# A minibinder against an Actinomycetes addiction module antitoxin

The binder covers a mostly helical surface of its target, an addiction module antitoxin from Actinomycetes. Leucines, a valine and a neighboring strand's phenylalanine make up a hydrophobic patch, which is accompanied by arginines, acidic residues and threonines.

Target sequence: MSSTYRTVFRPEAQAELRKAPRDMALRILVKLTERETDPLGYNTTALVSQPDRRRLRVGDYRVIYTIDEGELTVWVVRVGHRSTVYDT

Starting binder: QKERDEVFRRLARALESGELEKKLEERFKDDPESRSVLSFLKAFLKRAKRAAKNSRAWRYFQEDAAWLFSFADEEDKEIFREFRSLIGKALMSQ

Predicted complex (target, then binder):
Amino acid sequence: MSSTYRTVFRPEAQAELRKAPRDMALRILVKLTERETDPLGYNTTALVSQPDRRRLRVGDYRVIYTIDEGELTVWVVRVGHRSTVYDT
Amino acid sequence: QKERDEVFRRLARALESGELEKKLEERFKDDPESRSVLSFLKAFLKRAKRAAKNSRAWRYFQEDAAWLFSFADEEDKEIFREFRSLIGKALMSQ
Repeated sequence: MSSTYRTVFRPEAQAELRKAPRDMALRILVKLTERETDPLGYNTTALVSQPDRRRLRVGDYRVIYTIDEGELTVWVVRVGHRSTVYDT
Repeated sequence: QKERDEVFRRLARALESGELEKKLEERFKDDPESRSVLSFLKAFLKRAKRAAKNSRAWRYFQEDAAWLFSFADEEDKEIFREFRSLIGKALMSQ
């Protein structure tokens, strides 16, 4: 049985999620729950410039997160539209 | 501690049957406006079932649940009221 991760949003990502359209925010939460058993899954990719960060795409939105293997935690660091989420 | 453990066991029994998900699905499956929220609540119950398997995961789930539901309560939708009612009934019937 594979490990199951807990998803935790950092404060900036919490604020960003609240700015998203409500149906998109709910979709993002569902997709992250699906990734809790496979945070390196096919539909995620490592960022080239920051390879310890991964990206999950949900429609036009991107969820940027890191994985803490020791605490079995997926840390969501950014949530945003694909056109702006990489600007930091 | 003993009362928290008893509530934990009662919730775990209620979730294990799958009855809560089934009632929500039956009530809202044909309402397209509820589709996103229904999917969210099913995912939330899946997390709760995983958390019911050990006390550490359960504590983390409790800490997160209020924040996650703050997204839901903003809309004051019928499905969230039904969900709260079903949870309450399940806990009382244990």

All structures and binding outcomes described here are computed, not measured.

From binder helix 3, Phe40 and Ala43 cover target Leu26, Leu29, Val30 and Thr33, while Arg47 and Arg50 form salt bridges with target Glu36. From helix 4, Trp67, Leu68 and Phe71 cover target Phe9, Gln14, Leu17, Arg18 and Leu29. Binder Tyr60 and Asp64 meet target Arg6, and Ser70 hydrogen-bonds to target Arg18. Every change is in the binder, and each mutant is built on and compared with the incumbent, the best design so far.

## Ala43Leu + Tyr60Asp

The predicted effect of Ala43Leu + Tyr60Asp is negative. In the incumbent, Ala43 fits against target Val30 and Thr33, and Tyr60 lies against target Arg6. The mutant cannot be placed reliably, so crowding by leucine and loss of the aromatic ring are only possible causes.

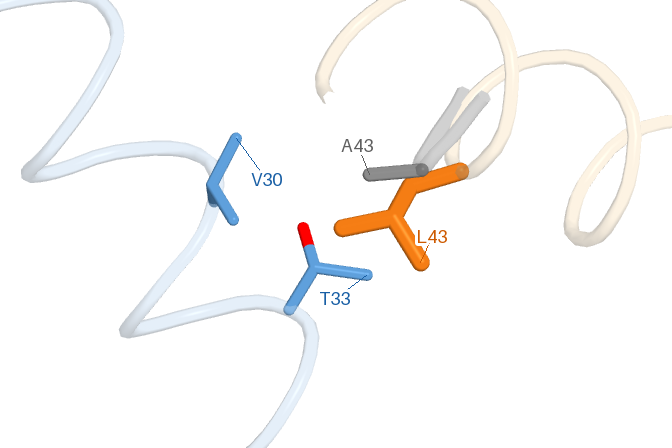
Ala43Leu beside target Val30 and Thr33, with the old side chain gray, the new one orange and target residues blue. These views use one predicted model apiece and draw its polar contacts as dashes; the text counts only contacts that most of the models share.

## Phe71Tyr

With Phe71Tyr, predicted affinity decreases sharply. Phe71 nestles among target Leu17, Arg18 and Leu29, whereas the mutant has no dependable binding mode. The added hydroxyl is probably costly to bury in such nonpolar surroundings.

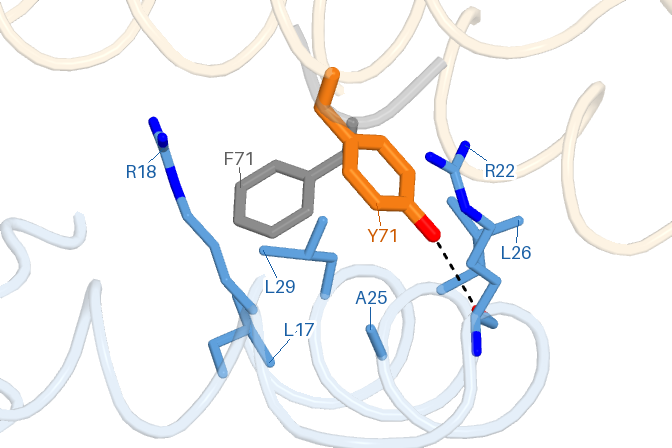
Phe71Tyr among target residues including Leu17, Arg18 and Leu29.

## Ser39Thr

Ser39Thr has a negative predicted effect. Ser39 only grazes target Val30, and the mutant's placement is uncertain, so contacts explain little. The branched side chain of threonine may sit poorly in helix 3.

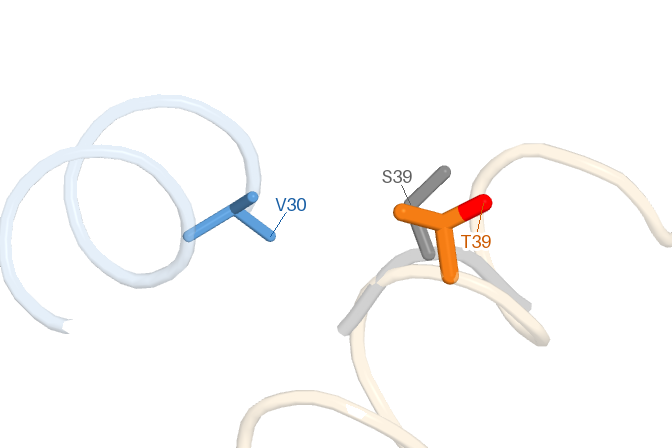
Ser39Thr near target Val30.

## Ser70Gly

Ser70Gly greatly decreases predicted affinity. Glycine lacks the hydroxyl with which serine can hydrogen-bond to target Arg18, and its flexibility may also loosen helix 4. No trustworthy complex emerges to distinguish these explanations.

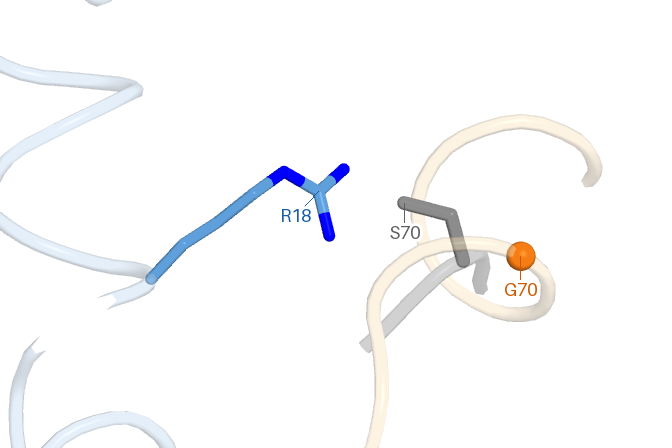
Ser70Gly beside target Arg18, with the mutant laid onto the incumbent's pose.

## Val37Arg + Tyr60Phe

For Val37Arg + Tyr60Phe, the predicted effect is strongly negative. Val37 lightly contacts target Arg22 and Leu26, so an arginine there could meet charge repulsion. Phe60 retains the ring that lay against target Arg6 but lacks the hydroxyl. The mutant's pose is unresolved, and neither change can be singled out.

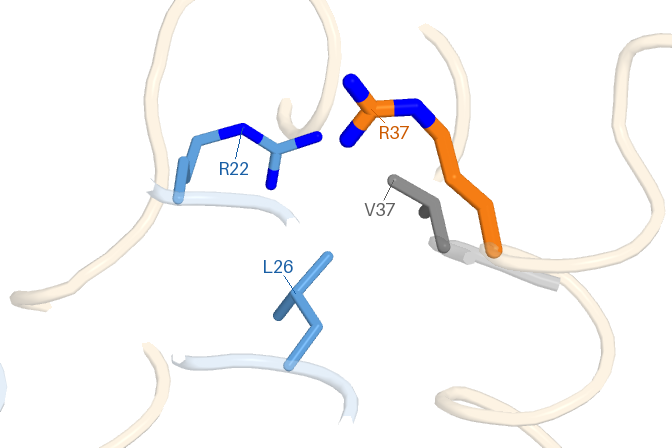
Val37Arg near target Arg22 and Leu26.

## Ser39Glu

With Ser39Glu, predicted affinity increases, and this mutant becomes the incumbent. Glutamate, like serine, only brushes target Val30, so the contacts do not explain the gain. Glutamate favors helices more than serine or threonine does and may steady helix 3.

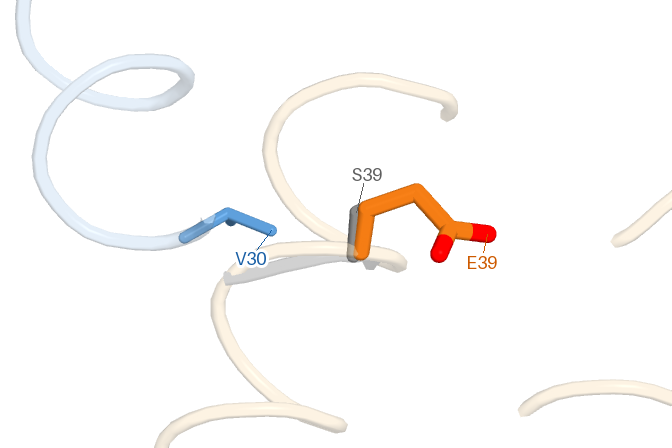
Ser39Glu near target Val30.

## Ser36Asp + Ala72Leu

The predicted effect of Ser36Asp + Ala72Leu is positive, and both changes are carried forward. Ser36 rests against target Asp23, while Asp36 also reaches target Leu26 and Arg27. In a binder loop, Leu72 meets target Leu26 where alanine had no lasting contact. The added packing may outweigh repulsion between the two aspartates, but each change's share is unknown.

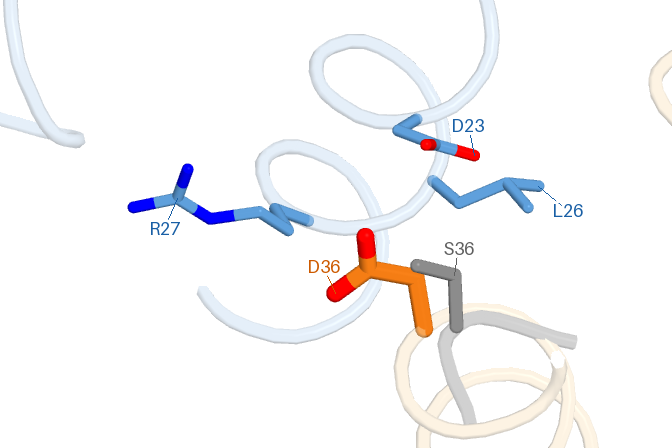
Ser36Asp beside target Asp23, Leu26 and Arg27.

## Tyr60Ile

Tyr60Ile decreases predicted affinity. Both side chains lie against target Arg6, so the contact itself survives. A flat aromatic ring plausibly suits arginine's guanidinium group better than a branched aliphatic chain does.

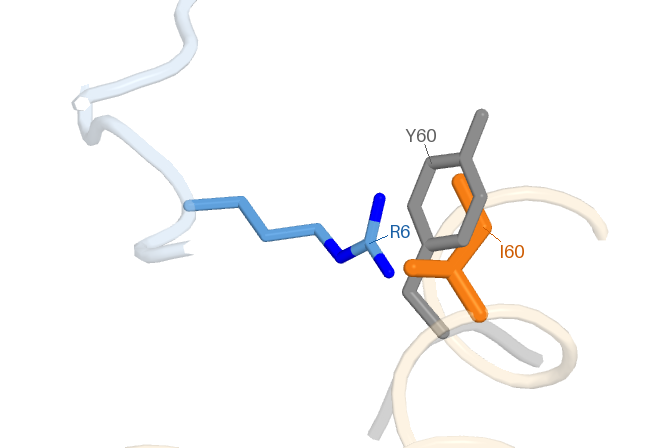
Tyr60Ile beside target Arg6.

## Ser70Gly on the updated incumbent

Ser70Gly, made on the updated incumbent, has a strongly negative predicted effect. Here Ser70 holds target Arg18 through both backbone and side-chain hydrogen bonds. The mutant again lacks a reliable pose, which suggests that the accepted changes cannot compensate for losing this serine.

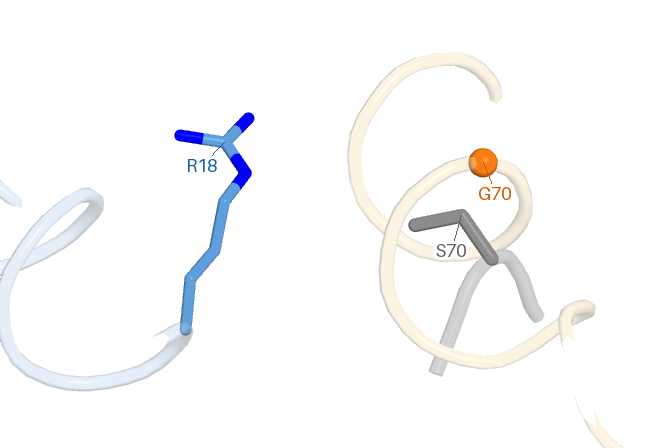
Ser70Gly beside target Arg18.

## Phe40Leu

With Phe40Leu, predicted affinity decreases steeply. Phe40 spans target Leu26 and Leu29, and no convincing bound arrangement is found for the mutant. Leucine is also hydrophobic but may be too small to fill the same space.

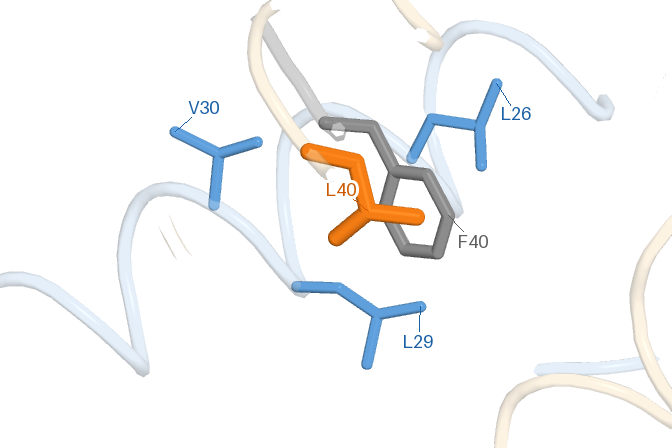
Phe40Leu beside target Leu26, Leu29 and Val30.

## Lys49Arg + Ser70Gly

Lys49Arg + Ser70Gly has a large negative predicted effect. Lys49 makes no persistent contact, Ser70 hydrogen-bonds to target Arg18, and the mutant's position is uncertain. Ser70Gly alone causes a large decrease on this incumbent, so it is probably sufficient to explain the result.

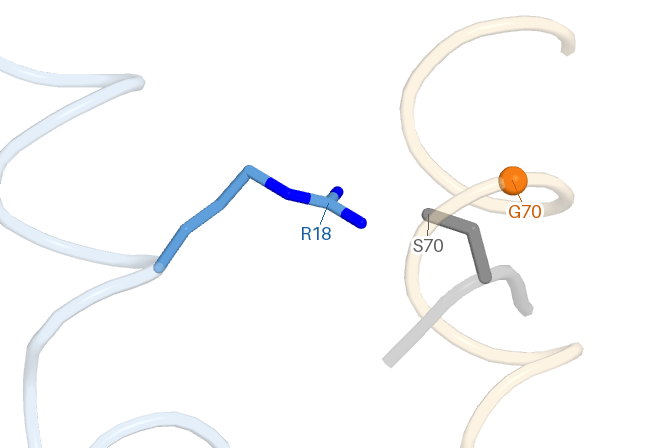
The Ser70Gly change near target Arg18.

## Glu39Tyr + Arg50Lys

Predicted affinity decreases markedly with Glu39Tyr + Arg50Lys. Glu39 merely skims target Val30, but Arg50 pairs with target Glu36, hydrogen-bonds to the backbone of target Thr33 and leans on target Thr37. Lysine may be unable to sustain that network, although the mutant has no dependable pose and the tyrosine could also contribute.

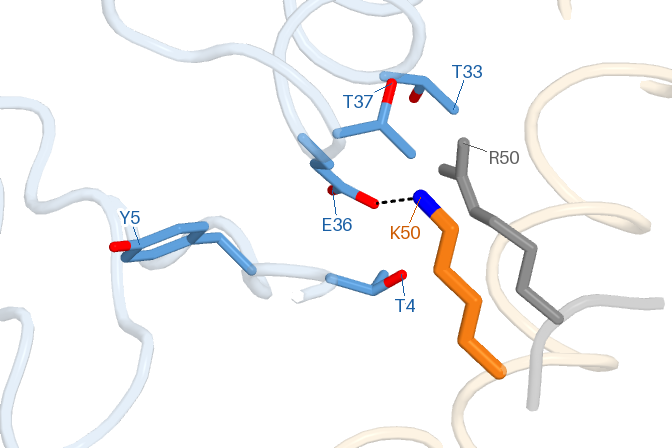
Arg50Lys among target residues including Thr33, Glu36 and Thr37.

## Arg56Lys + Tyr60Val

The predicted effect of Arg56Lys + Tyr60Val is negative. Lys56 loses the arginine's faint contact with target Glu71, while Val60 still meets target Arg6. The resemblance to Tyr60Ile points to the missing ring, without excluding a role for Lys56.

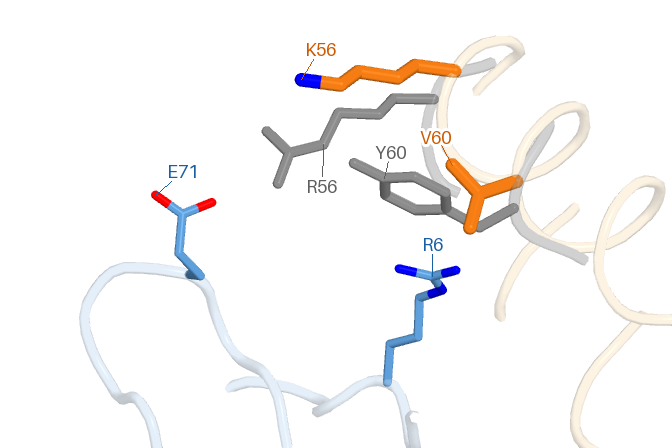
Tyr60Val and Arg56Lys with target Arg6 and Glu71.

## Phe40Leu + Arg47Lys

Phe40Leu + Arg47Lys decreases predicted affinity. Leu40 keeps target Leu29 but trades target Leu26 for Val30. Lys47 preserves the contact with target Thr33 and the salt bridge to target Glu36, against which it now also packs. Elsewhere, binder Asp36, Ala43 and Arg50 lose their respective contacts with target Arg27, Val30 and the Thr33 backbone. Helix 3 may be shifting around the smaller leucine, which is also unfavorable alone.

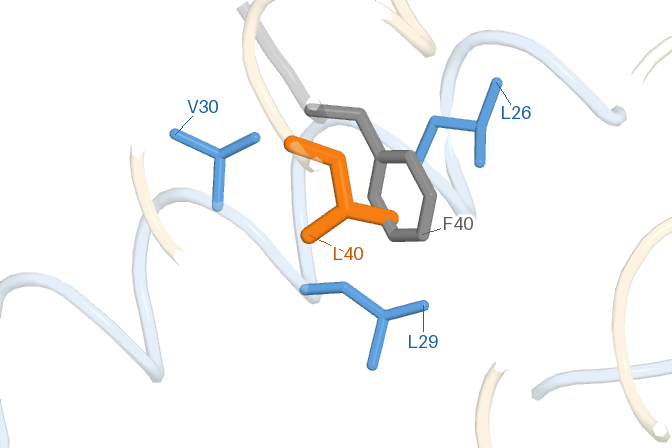
The Phe40Leu change near target Leu26, Leu29 and Val30.

## Phe40Trp + Tyr60Arg

For Phe40Trp + Tyr60Arg, the predicted effect is strongly negative. Trp40 still covers target Leu26 and Leu29, but Arg60 makes only glancing contact with target Arg6, where tyrosine packed. Repulsion between the arginines, the bulk of tryptophan, or both could be responsible.

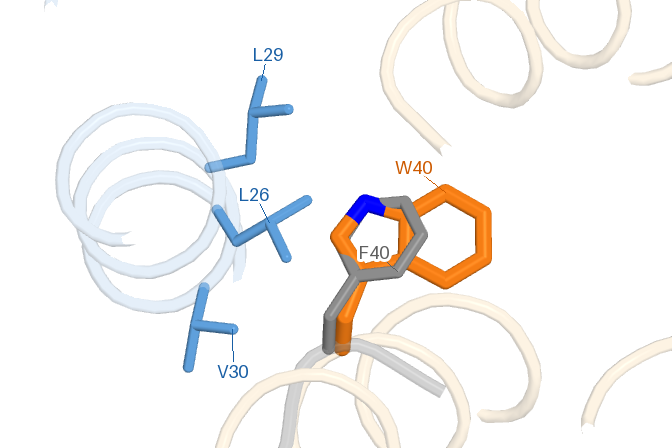
Phe40Trp beside target Leu26, Leu29 and Val30.

## Asp36Leu + Asp73Ala

With Asp36Leu + Asp73Ala, predicted affinity decreases sharply. Leu36 keeps the same neighbors and removes the like charge near target Asp23, but Ala73 gives up a salt bridge to target Arg22.

Binder Arg47 and Leu72 gain hydrogen bonds to the target's Thr7 backbone and Arg22, respectively. However, Asp64 loses its salt bridge to target Arg6, Ser70 its backbone bond to target Arg18, and Phe71 its contact with target Leu29. The loop's salt bridge may help seat helix 4, though neither change is tested alone.

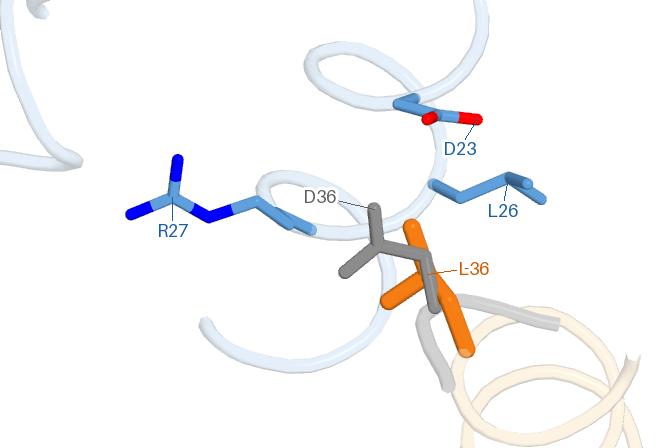
Asp36Leu beside target Asp23, Leu26 and Arg27.

## Asp64Asn + Leu68Phe

Asp64Asn + Leu68Phe has a negative predicted effect. Neutral Asn64 loses the salt bridge to target Arg6, while Phe68 stays against target Leu29. Binder Arg47 gains a hydrogen bond to target Thr33, and Tyr60 reaches target Val8. These additions apparently do not offset the lost charge pair, the extra bulk at position 68, or both.

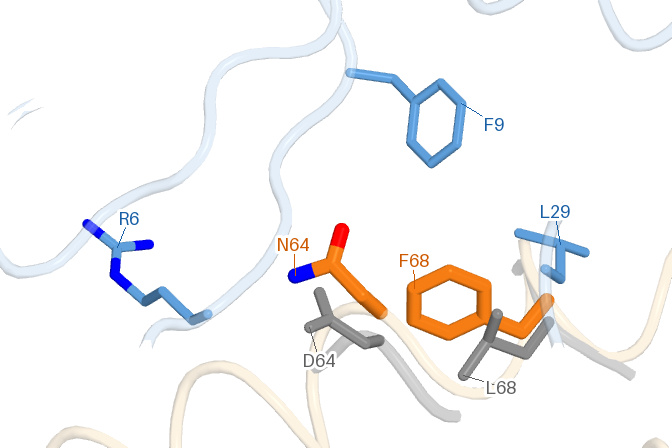
Leu68Phe and Asp64Asn with target Arg6, Phe9 and Leu29.

## Arg47Lys + Asn54Ser

With Arg47Lys + Asn54Ser, predicted affinity increases, and both changes are kept. Like arginine, Lys47 lies against target Thr33 and pairs with target Glu36. Binder loop position 54 has no stable target contact before or after. The contacts leave the gain unexplained, and neither change can take sole credit.

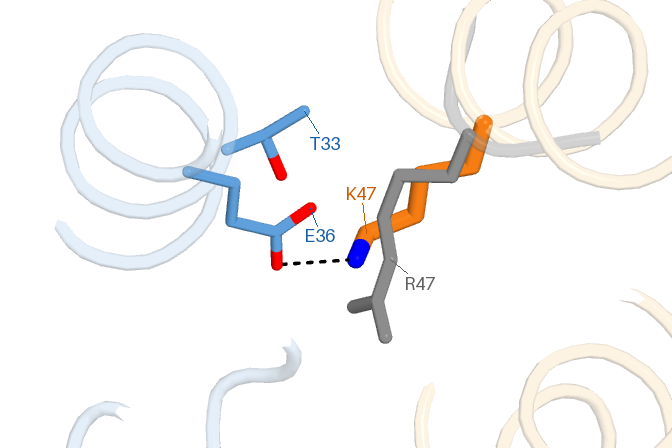
Arg47Lys beside target Thr33 and Glu36.

## Ser36Asp + Ser39Glu + Arg47Lys + Asn54Ser + Ala72Leu

The best design combines these five changes. Its predicted affinity is far higher than the starting binder's, and its interface is modelled with confidence.

Final binder: QKERDEVFRRLARALESGELEKKLEERFKDDPESRDVLEFLKAFLKKAKRAAKSSRAWRYFQEDAAWLFSFLDEEDKEIFREFRSLIGKALMSQ

The original hydrophobic residues remain at the interface. Binder Glu63 joins Asp64 at target Arg6, and Asp73, Glu75 and Asp76 all form salt bridges with target Arg22. Binder Arg56 hydrogen-bonds to the backbone of target Glu71. The packing of binder Leu72 and the salt bridge from binder Arg50 are no longer among the main contacts.

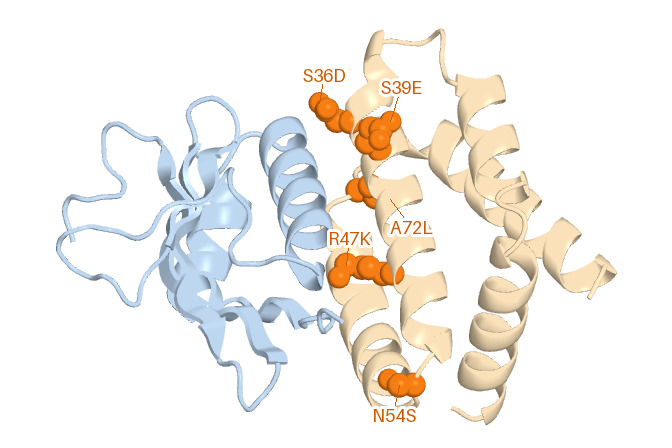
The final complex, with the target pale blue, the binder pale orange and side chains that differ from the start as orange spheres.

## What this target wants from a binder

The predictions favor phenylalanines at binder positions 40 and 71 over the target's leucine patch, tyrosine at 60 against target Arg6, and serine at 70 to hydrogen-bond with target Arg18. Binder Trp67, Leu68 and the small Ala43 complete the packing, although Trp67 is never varied and the other two are changed only in double mutants.

Around that center, the favored designs largely complement the target's charges, with acidic side chains at 64 and 73 facing target Arg6 and Arg22, and a basic one at 47 facing target Glu36. They also keep arginine at 50 for the backbone of target Thr33. These preferences rest on paired changes, whereas glutamate at the peripheral position 39 is favorable by itself.

The predictions argue most directly against glycine at 70, tyrosine at 71, leucine at 40, isoleucine at 60 and threonine at 39. Even conservative changes to the central aromatic residues lower predicted affinity, and the gains come from the edges of the interface and nearby loops.